# Mutating a minibinder against a Cellulophaga PepSY-like protein

The target is a putative beta-lactamase-inhibitor-like PepSY-like domain-containing protein from Cellulophaga.

Target sequence: MLYAAIESKQDLPGKKILESFEIKFPEALYATWTLKNNTIWEASFLWEKKEHTALFSSGGQWIETHSYLPLGTVPMVVQKKFNKDYPRNQVKHIFILRKPEGVFYEFLIRLGNKQYKVRYNSNGEMKEQLFV

Starting binder: SIIEMRKPNVIASNGKPLNIYIVLEESDEEYTIESVAKFIKMLMRQINKYVKSKKKQEKTRKEIIEILADMLGMDAKELEKAYDSN

The two are predicted to dock like this:
Amino acid sequence: MLYAAIESKQDLPGKKILESFEIKFPEALYATWTLKNNTIWEASFLWEKKEHTALFSSGGQWIETHSYLPLGTVPMVVQKKFNKDYPRNQVKHIFILRKPEGVFYEFLIRLGNKQYKVRYNSNGEMKEQLFV
Amino acid sequence: SIIEMRKPNVIASNGKPLNIYIVLEESDEEYTIESVAKFIKMLMRQINKYVKSKKKQEKTRKEIIEILADMLGMDAKELEKAYDSN
Repeated sequence: MLYAAIESKQDLPGKKILESFEIKFPEALYATWTLKNNTIWEASFLWEKKEHTALFSSGGQWIETHSYLPLGTVPMVVQKKFNKDYPRNQVKHIFILRKPEGVFYEFLIRLGNKQYKVRYNSNGEMKEQLFV
Repeated sequence: SIIEMRKPNVIASNGKPLNIYIVLEESDEEYTIESVAKFIKMLMRQINKYVKSKKKQEKTRKEIIEILADMLGMDAKELEKAYDSN
């Protein structure tokens, strides 16, 4: 297995993290690991012919996965709610966010000179809005 | 288990050394010039978050190409051509 780790201090992801990663993403390739906030490991990798980003705790627990979602594949209920909430936006990217509690859809949008990340559950309920 | 680990010499834009570990562990994987070039592209995308000078980015990329070519028994010039073609 070929992988890389980038961090500001000196560590590789621990054995528990690498084992959890291999179990969660069998046959994943080209992982590059970075340590976020001294406690969270982020992997950027290729899995099932797509690029993903996944977060793991220092103890090896999977936290979440972000994957690019092609335009037109968002559930209709989510798309309609998003269009109502943000009628004059420019969508830069759409992501599917997978977490232990469920699936969410994130829109990265530009409104004027600011960028927003907006998150919906699969029923079209808005769960979060953050400046980026 | 780890077969080999390499550390390129990289200074981040904040003036501090950037610790980058390139790790080869035992596996049944076979590596091609094209697959390793893609790995280097994905790795450089992450490194470039810390290294903002294009001149330093190019130096780092060339060092990483040479490291991986040596680790995997590949021709460094072929690997560089594959990187530039993707």

The structures and binding effects described here may be plausible, but all are computed and none is measured.

## Trial 1: F39L

The model suggests that F39L leaves affinity lower than in the starting design. Phe39, in the binder's first helix, lies against target Leu2, Tyr3, Ala4 and Tyr30. With leucine there, the binder cannot be placed reliably, so the new contacts are unknown. Leucine is still hydrophobic, but probably cannot cover this patch as a broad, flat ring does.

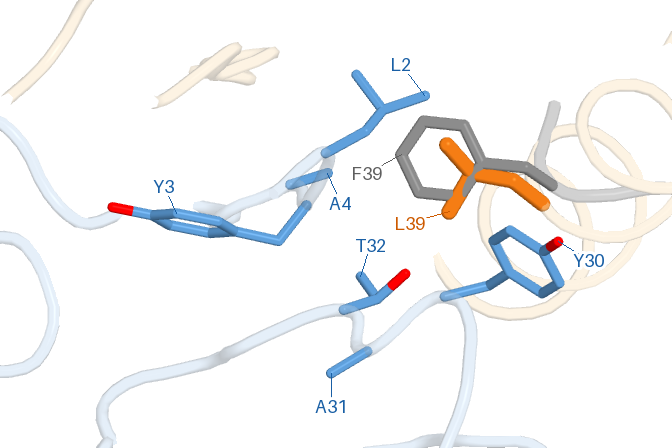
F39L, with the old side chain in gray, the new one in orange, and target residues including Leu2, Tyr3, Ala4 and Tyr30 in blue. Here and below, any dashes link polar atoms that lie close in one sampled model; a bond that most other predictions lack is treated as absent in the text.

## Trial 2: S35D

Next is S35D, and the predicted call is no real change in binding. Binder Ser35, a turn earlier in the same helix, rests on target Tyr30, and aspartate does too. The added charge seems tolerated but finds no new partner. The starting sequence remains the working design.

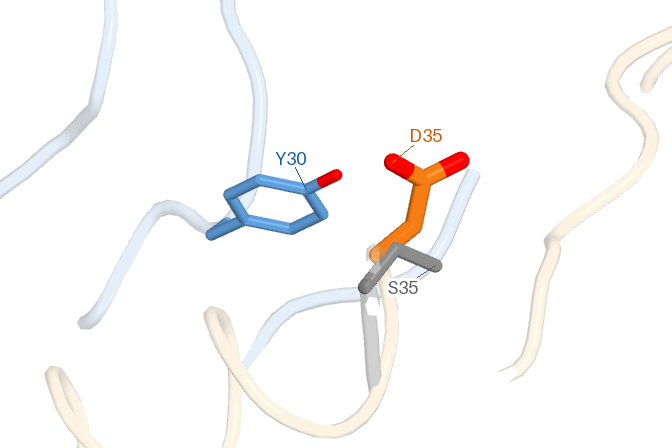
S35D beside target Tyr30.

## Trial 3: E25Q+S27G

Relative to the working design, E25Q+S27G is expected to bind about the same. In the binder's second strand, Gln25 keeps Glu25's backbone hydrogen bond and packing with target Met1 but loses its hold on target Tyr3. In the following loop, glycine removes Ser27's hydrogen bond to the Met1 backbone. Binder Val23 also slips off target Leu12. The lost contacts appear dispensable, and the pair is not kept.

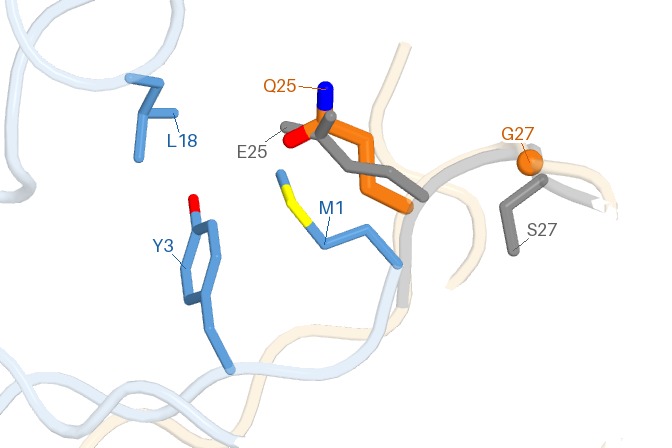
E25Q+S27G with target Met1, Tyr3 and Leu18.

## Trial 4: E29R+L68M

Modelled affinity stays where it was with E29R+L68M. The binder's loop residue Glu29 only grazes target Met1, Leu2 and Leu29, whereas arginine reaches target Glu27 and hydrogen-bonds to the backbone of Ala28. In the second helix, Met68 sits on target Leu2 as Leu68 does.

Meanwhile, binder Ile20, Val23 and Ser27 lose contacts with target Ile6, Leu12 and Met1, respectively. Gains and losses may cancel, and neither mutation is carried forward.

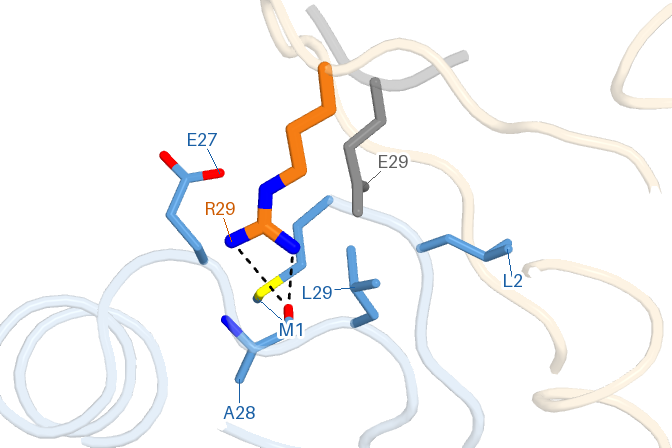
E29R with target Met1, Leu2, Glu27, Ala28 and Leu29.

## Trial 5: S35G

For S35G, the predicted call is enhanced binding. Binder Ser35 leans on target Tyr30, while glycine hardly meets it. Glycine usually costs helix stability, and no new contact explains the gain. Perhaps the aromatic ring prefers free space to a small polar neighbor such as serine or aspartate. S35G joins the working design.

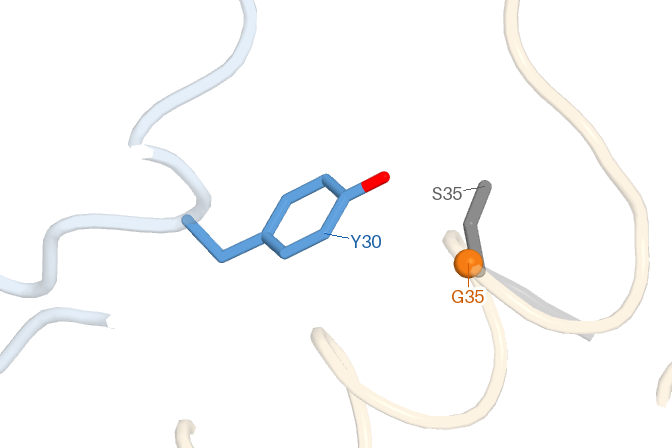
S35G beside target Tyr30.

## Trial 6: I3V

Compared with the updated working design, I3V is predicted to bind about equally well. Position 3 is in the binder's first strand, and neither isoleucine nor valine makes lasting contact with the target. Both suit a strand, so trimming a methyl group here plausibly matters little. Ile3 stays.

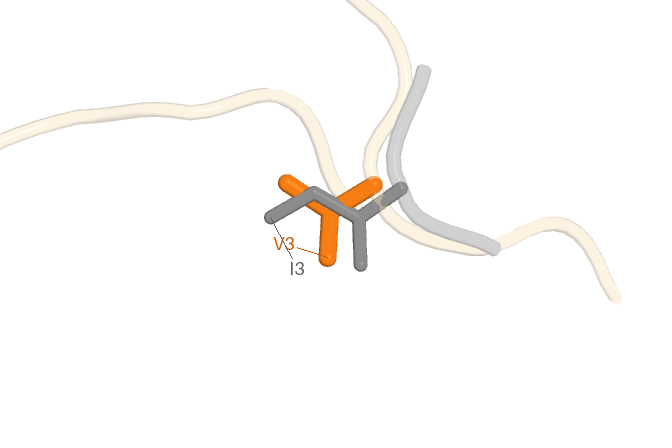
I3V, with no target residue close enough to be drawn.

## Trial 7: M42I

The model suggests that M42I lowers affinity. Met42, in the binder's first helix, fits against target Phe45, Leu46 and Glu51. Isoleucine trades the Leu46 contact for Ser44, and the salt bridge from binder Lys38 to target Glu51 disappears. A long, flexible side chain probably follows this surface better than a shorter one branched near the backbone. Met42 is retained.

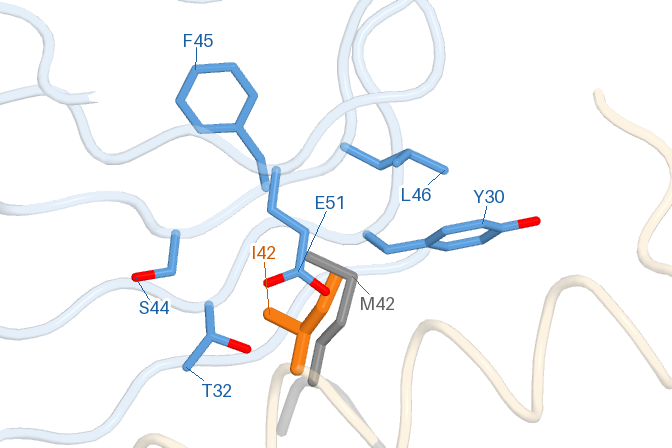
M42I with target Ser44, Phe45, Leu46 and Glu51.

## Trial 8: E25D

With E25D, the prediction is no appreciable effect on binding. The shorter acid keeps the backbone hydrogen bond and packing with target Met1 but no longer engages target Tyr3. Binder Tyr31 also loses its hydrogen bond to the Met1 backbone. Together with trial 3, this suggests that the side chain's link to Tyr3 is optional as long as the strands stay paired. The working design is unchanged.

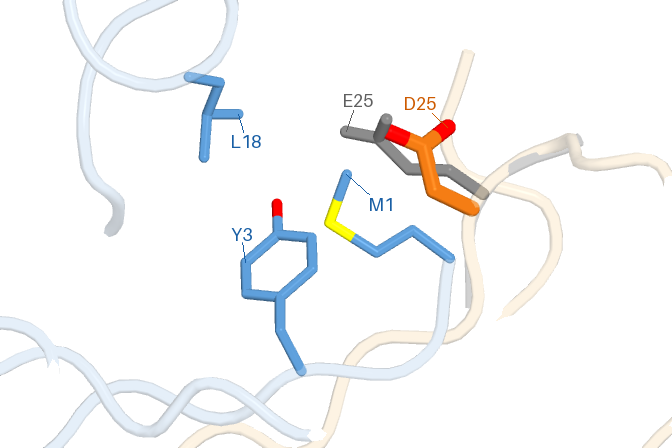
E25D with target Met1, Tyr3 and Leu18.

## Trial 9: F39V

Relative to the working design, F39V is predicted to bind far worse. Binder Phe39 spans target Leu2, Tyr3, Ala4 and Tyr30, and the valine variant yields no trustworthy bound arrangement. Valine is smaller than the leucine tried earlier and less comfortable in a helix. Both results point to a need for a large hydrophobic surface here, and Phe39 stays.

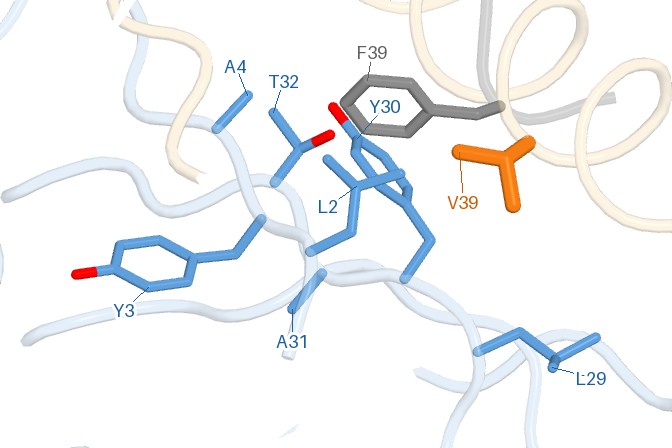
F39V with target residues including Leu2, Tyr3, Ala4 and Tyr30.

## Trial 10: V36I+I47A

Computed affinity is higher than before with V36I+I47A. Both positions are in the binder's first helix. Val36 skims target Tyr30, and the larger isoleucine also brushes Leu2. Position 47 stays at the fringe of target Ile6 with either side chain. Binder Tyr31 loses its hydrogen bonds to the backbone of target Met1 and Leu2.

These contacts do not explain the gain. Extra hydrophobic bulk at 36 or alanine's preference for helices might help, but neither mutation is tested alone. Both enter the working design.

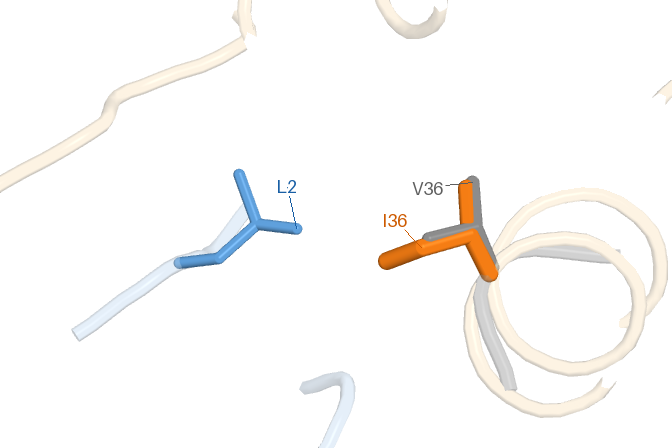
V36I beside target Leu2.

## Trial 11: A47Y

The predicted call on A47Y is reduced binding. Tyrosine makes only the same glancing contact with target Ile6 as alanine, but the surroundings shift. Binder Ala12, Ser13 and Leu18 gain contacts with target Glu7, while binder Asn19 loses a hydrogen bond to its backbone. Binder Met5 and Tyr21 come away from target Leu12 and Gln10, respectively. The bulky ring may be displacing the nearby loop and strands. Ala47 is kept.

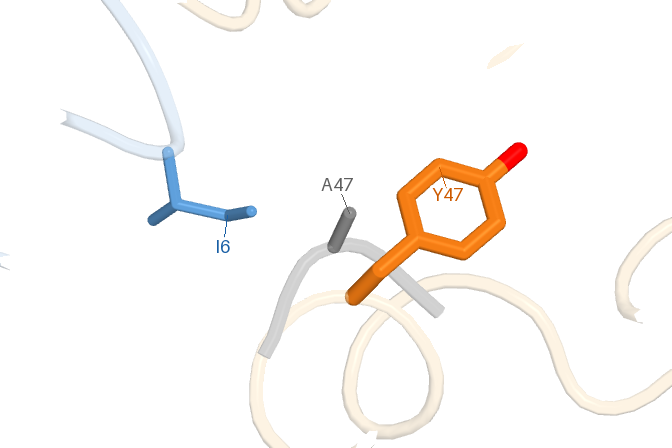
A47Y beside target Ile6.

## Trial 12: Y50F

Against the working design, Y50F is expected to bind much the same. Tyr50, late in the binder's first helix, covers target Ile6, and phenylalanine preserves that contact. The ring presumably does the work, with little help from the hydroxyl. The mutation is not adopted.

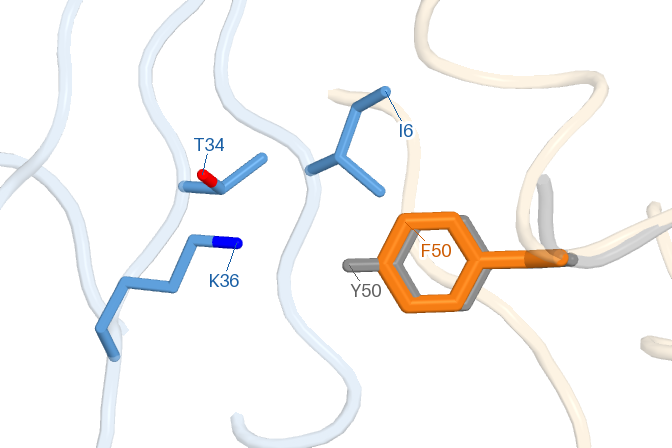
Y50F with target Ile6, Thr34 and Lys36.

## Trial 13: E29I

The model suggests that E29I raises affinity. Like the glutamate it replaces, binder Ile29 has only light contact with target Met1 and Leu29, and it no longer reaches Leu2. The clearer change is at binder Tyr31, which regains its hydrogen bond to the target Leu2 backbone and settles against target Tyr30.

An uncharged, branched residue may suit these nonpolar surroundings and help position the loop, which would fit the lack of gain from the arginine-containing variant. E29I goes into the working design.

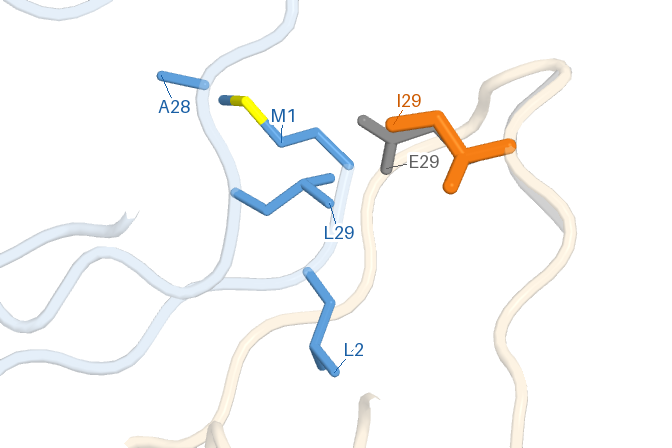
E29I with target Met1, Leu2, Ala28 and Leu29.

## Trial 14: K38G

For K38G, the predicted call is weaker binding. Lys38, in the binder's first helix, lies along target Glu51 and forms a salt bridge with it. Glycine has no steady contact with the target. Losing the charge pair is the likely cost, although another glycine so near Gly35 could also loosen the helix. Lys38 stays.

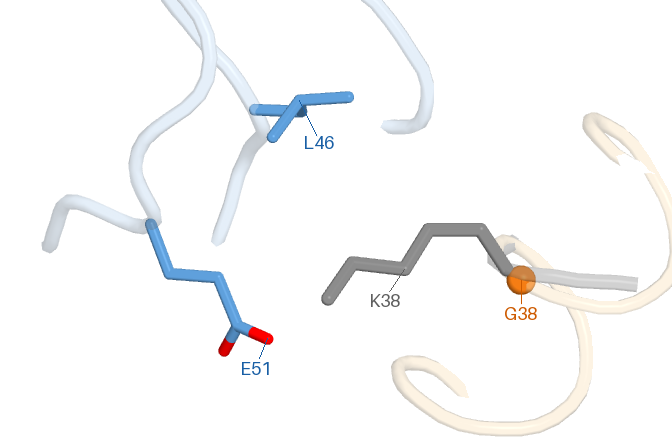
K38G with target Leu46 and Glu51.

## Trial 15: A47V

Relative to the working design, A47V is predicted to bind about the same. Binder position 47 still only brushes target Ile6. There seems to be room for a modest aliphatic side chain, though not for tyrosine, and filling it brings no evident benefit. Alanine remains.

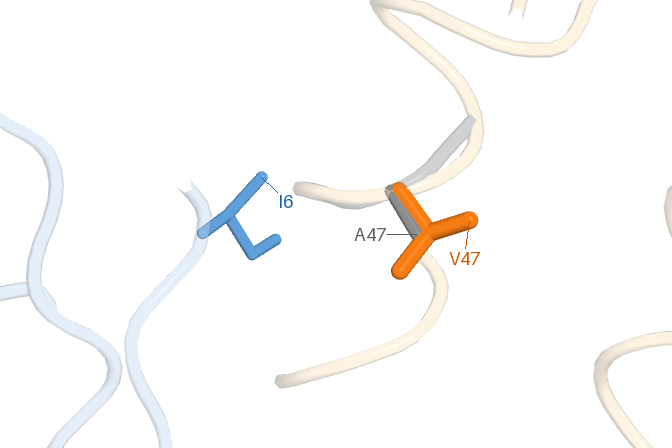
A47V beside target Ile6.

## Trial 16: M5E

Modelled affinity drops with M5E. In the binder's first strand, both Met5 and Glu5 make marginal contact with target Leu12. Binder Tyr21 and Lys38 actually gain contacts, with target Ala5 and Leu46 respectively, so lost packing does not account for the result. A charge next to a hydrophobic leucine may be unfavorable. Met5 is retained.

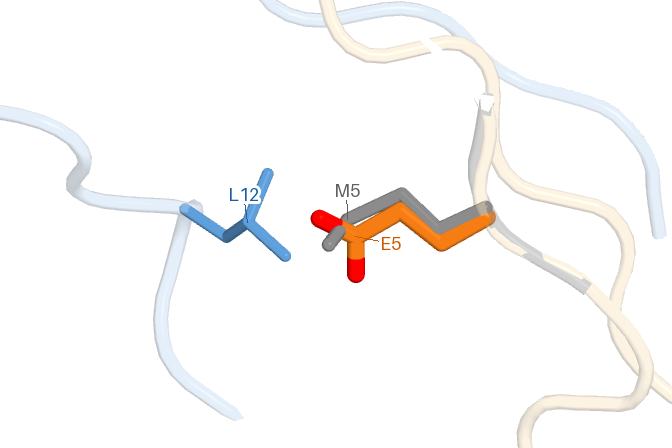
M5E beside target Leu12.

## Trial 17: L18F+M42D

The predicted call on L18F+M42D is greatly reduced binding. The binder's loop residue Leu18 normally rests on target Ile6, and Met42 on target Phe45, Leu46 and Glu51. The double mutant has no dependable placement on the target. Aspartate would bring a negative charge close to hydrophobic residues and Glu51, while phenylalanine could crowd Ile6. Either or both could be responsible, and neither is kept.

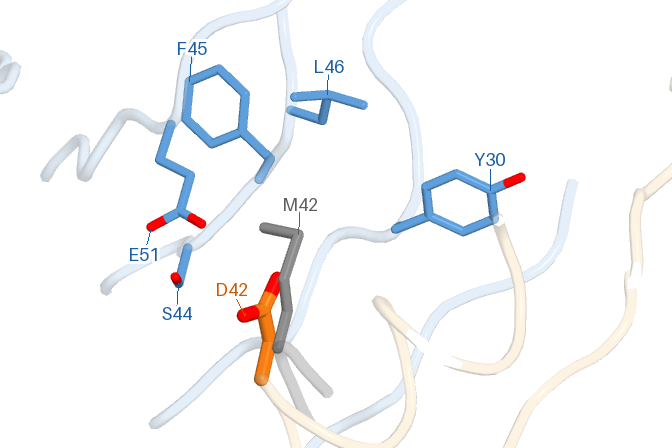
M42D with target residues including Phe45, Leu46 and Glu51.

## The final design

The best design overall is E29I+S35G+V36I+I47A. It has a confidently modelled interface and is predicted to bind far better than the starting design.

Final binder: SIIEMRKPNVIASNGKPLNIYIVLEESDIEYTIEGIAKFIKMLMRQANKYVKSKKKQEKTRKEIIEILADMLGMDAKELEKAYDSN

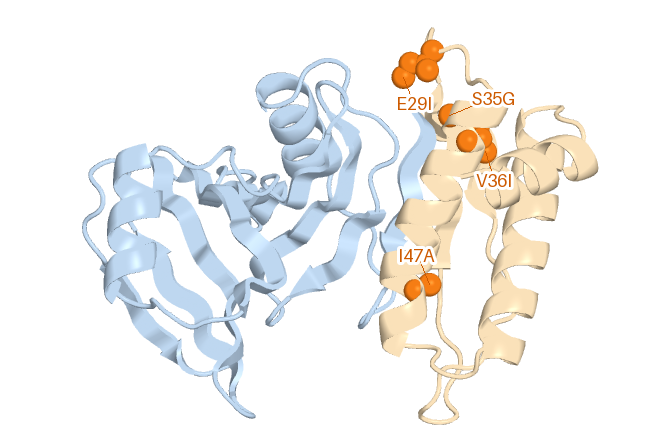
The final complex, with the target in pale blue, the binder in pale orange, and side chains that differ from the start as orange spheres.

## What this target wants from a binder

The predictions favor a strand paired with the target's N-terminal stretch, with a helix packed alongside. Binder Asn19, Tyr21, Val23 and Glu25 make backbone hydrogen bonds to target Glu7, Ala5, Tyr3 and Met1, respectively. Glutamine or aspartate also appears acceptable at 25.

On the helix, the model prefers a large aromatic at 39, over target Leu2, Tyr3, Ala4 and Tyr30, and a flexible hydrophobic methionine at 42, against target Phe45 and Leu46. A positive charge at 38 pairs with target Glu51, as does binder Arg45, which is untested. Target Ile6 is surrounded by binder Leu18, Ile20, Leu43 and Tyr50, where phenylalanine does about as well.

The predicted gains come at the edges of this interface: glycine at 35, isoleucine at 29, and isoleucine at 36 together with alanine at 47. The predictions argue against shrinking Phe39, putting isoleucine at 42, removing the Lys38 side chain, placing a bulky ring at 47 or an acid at 5, and combining Phe18 with Asp42.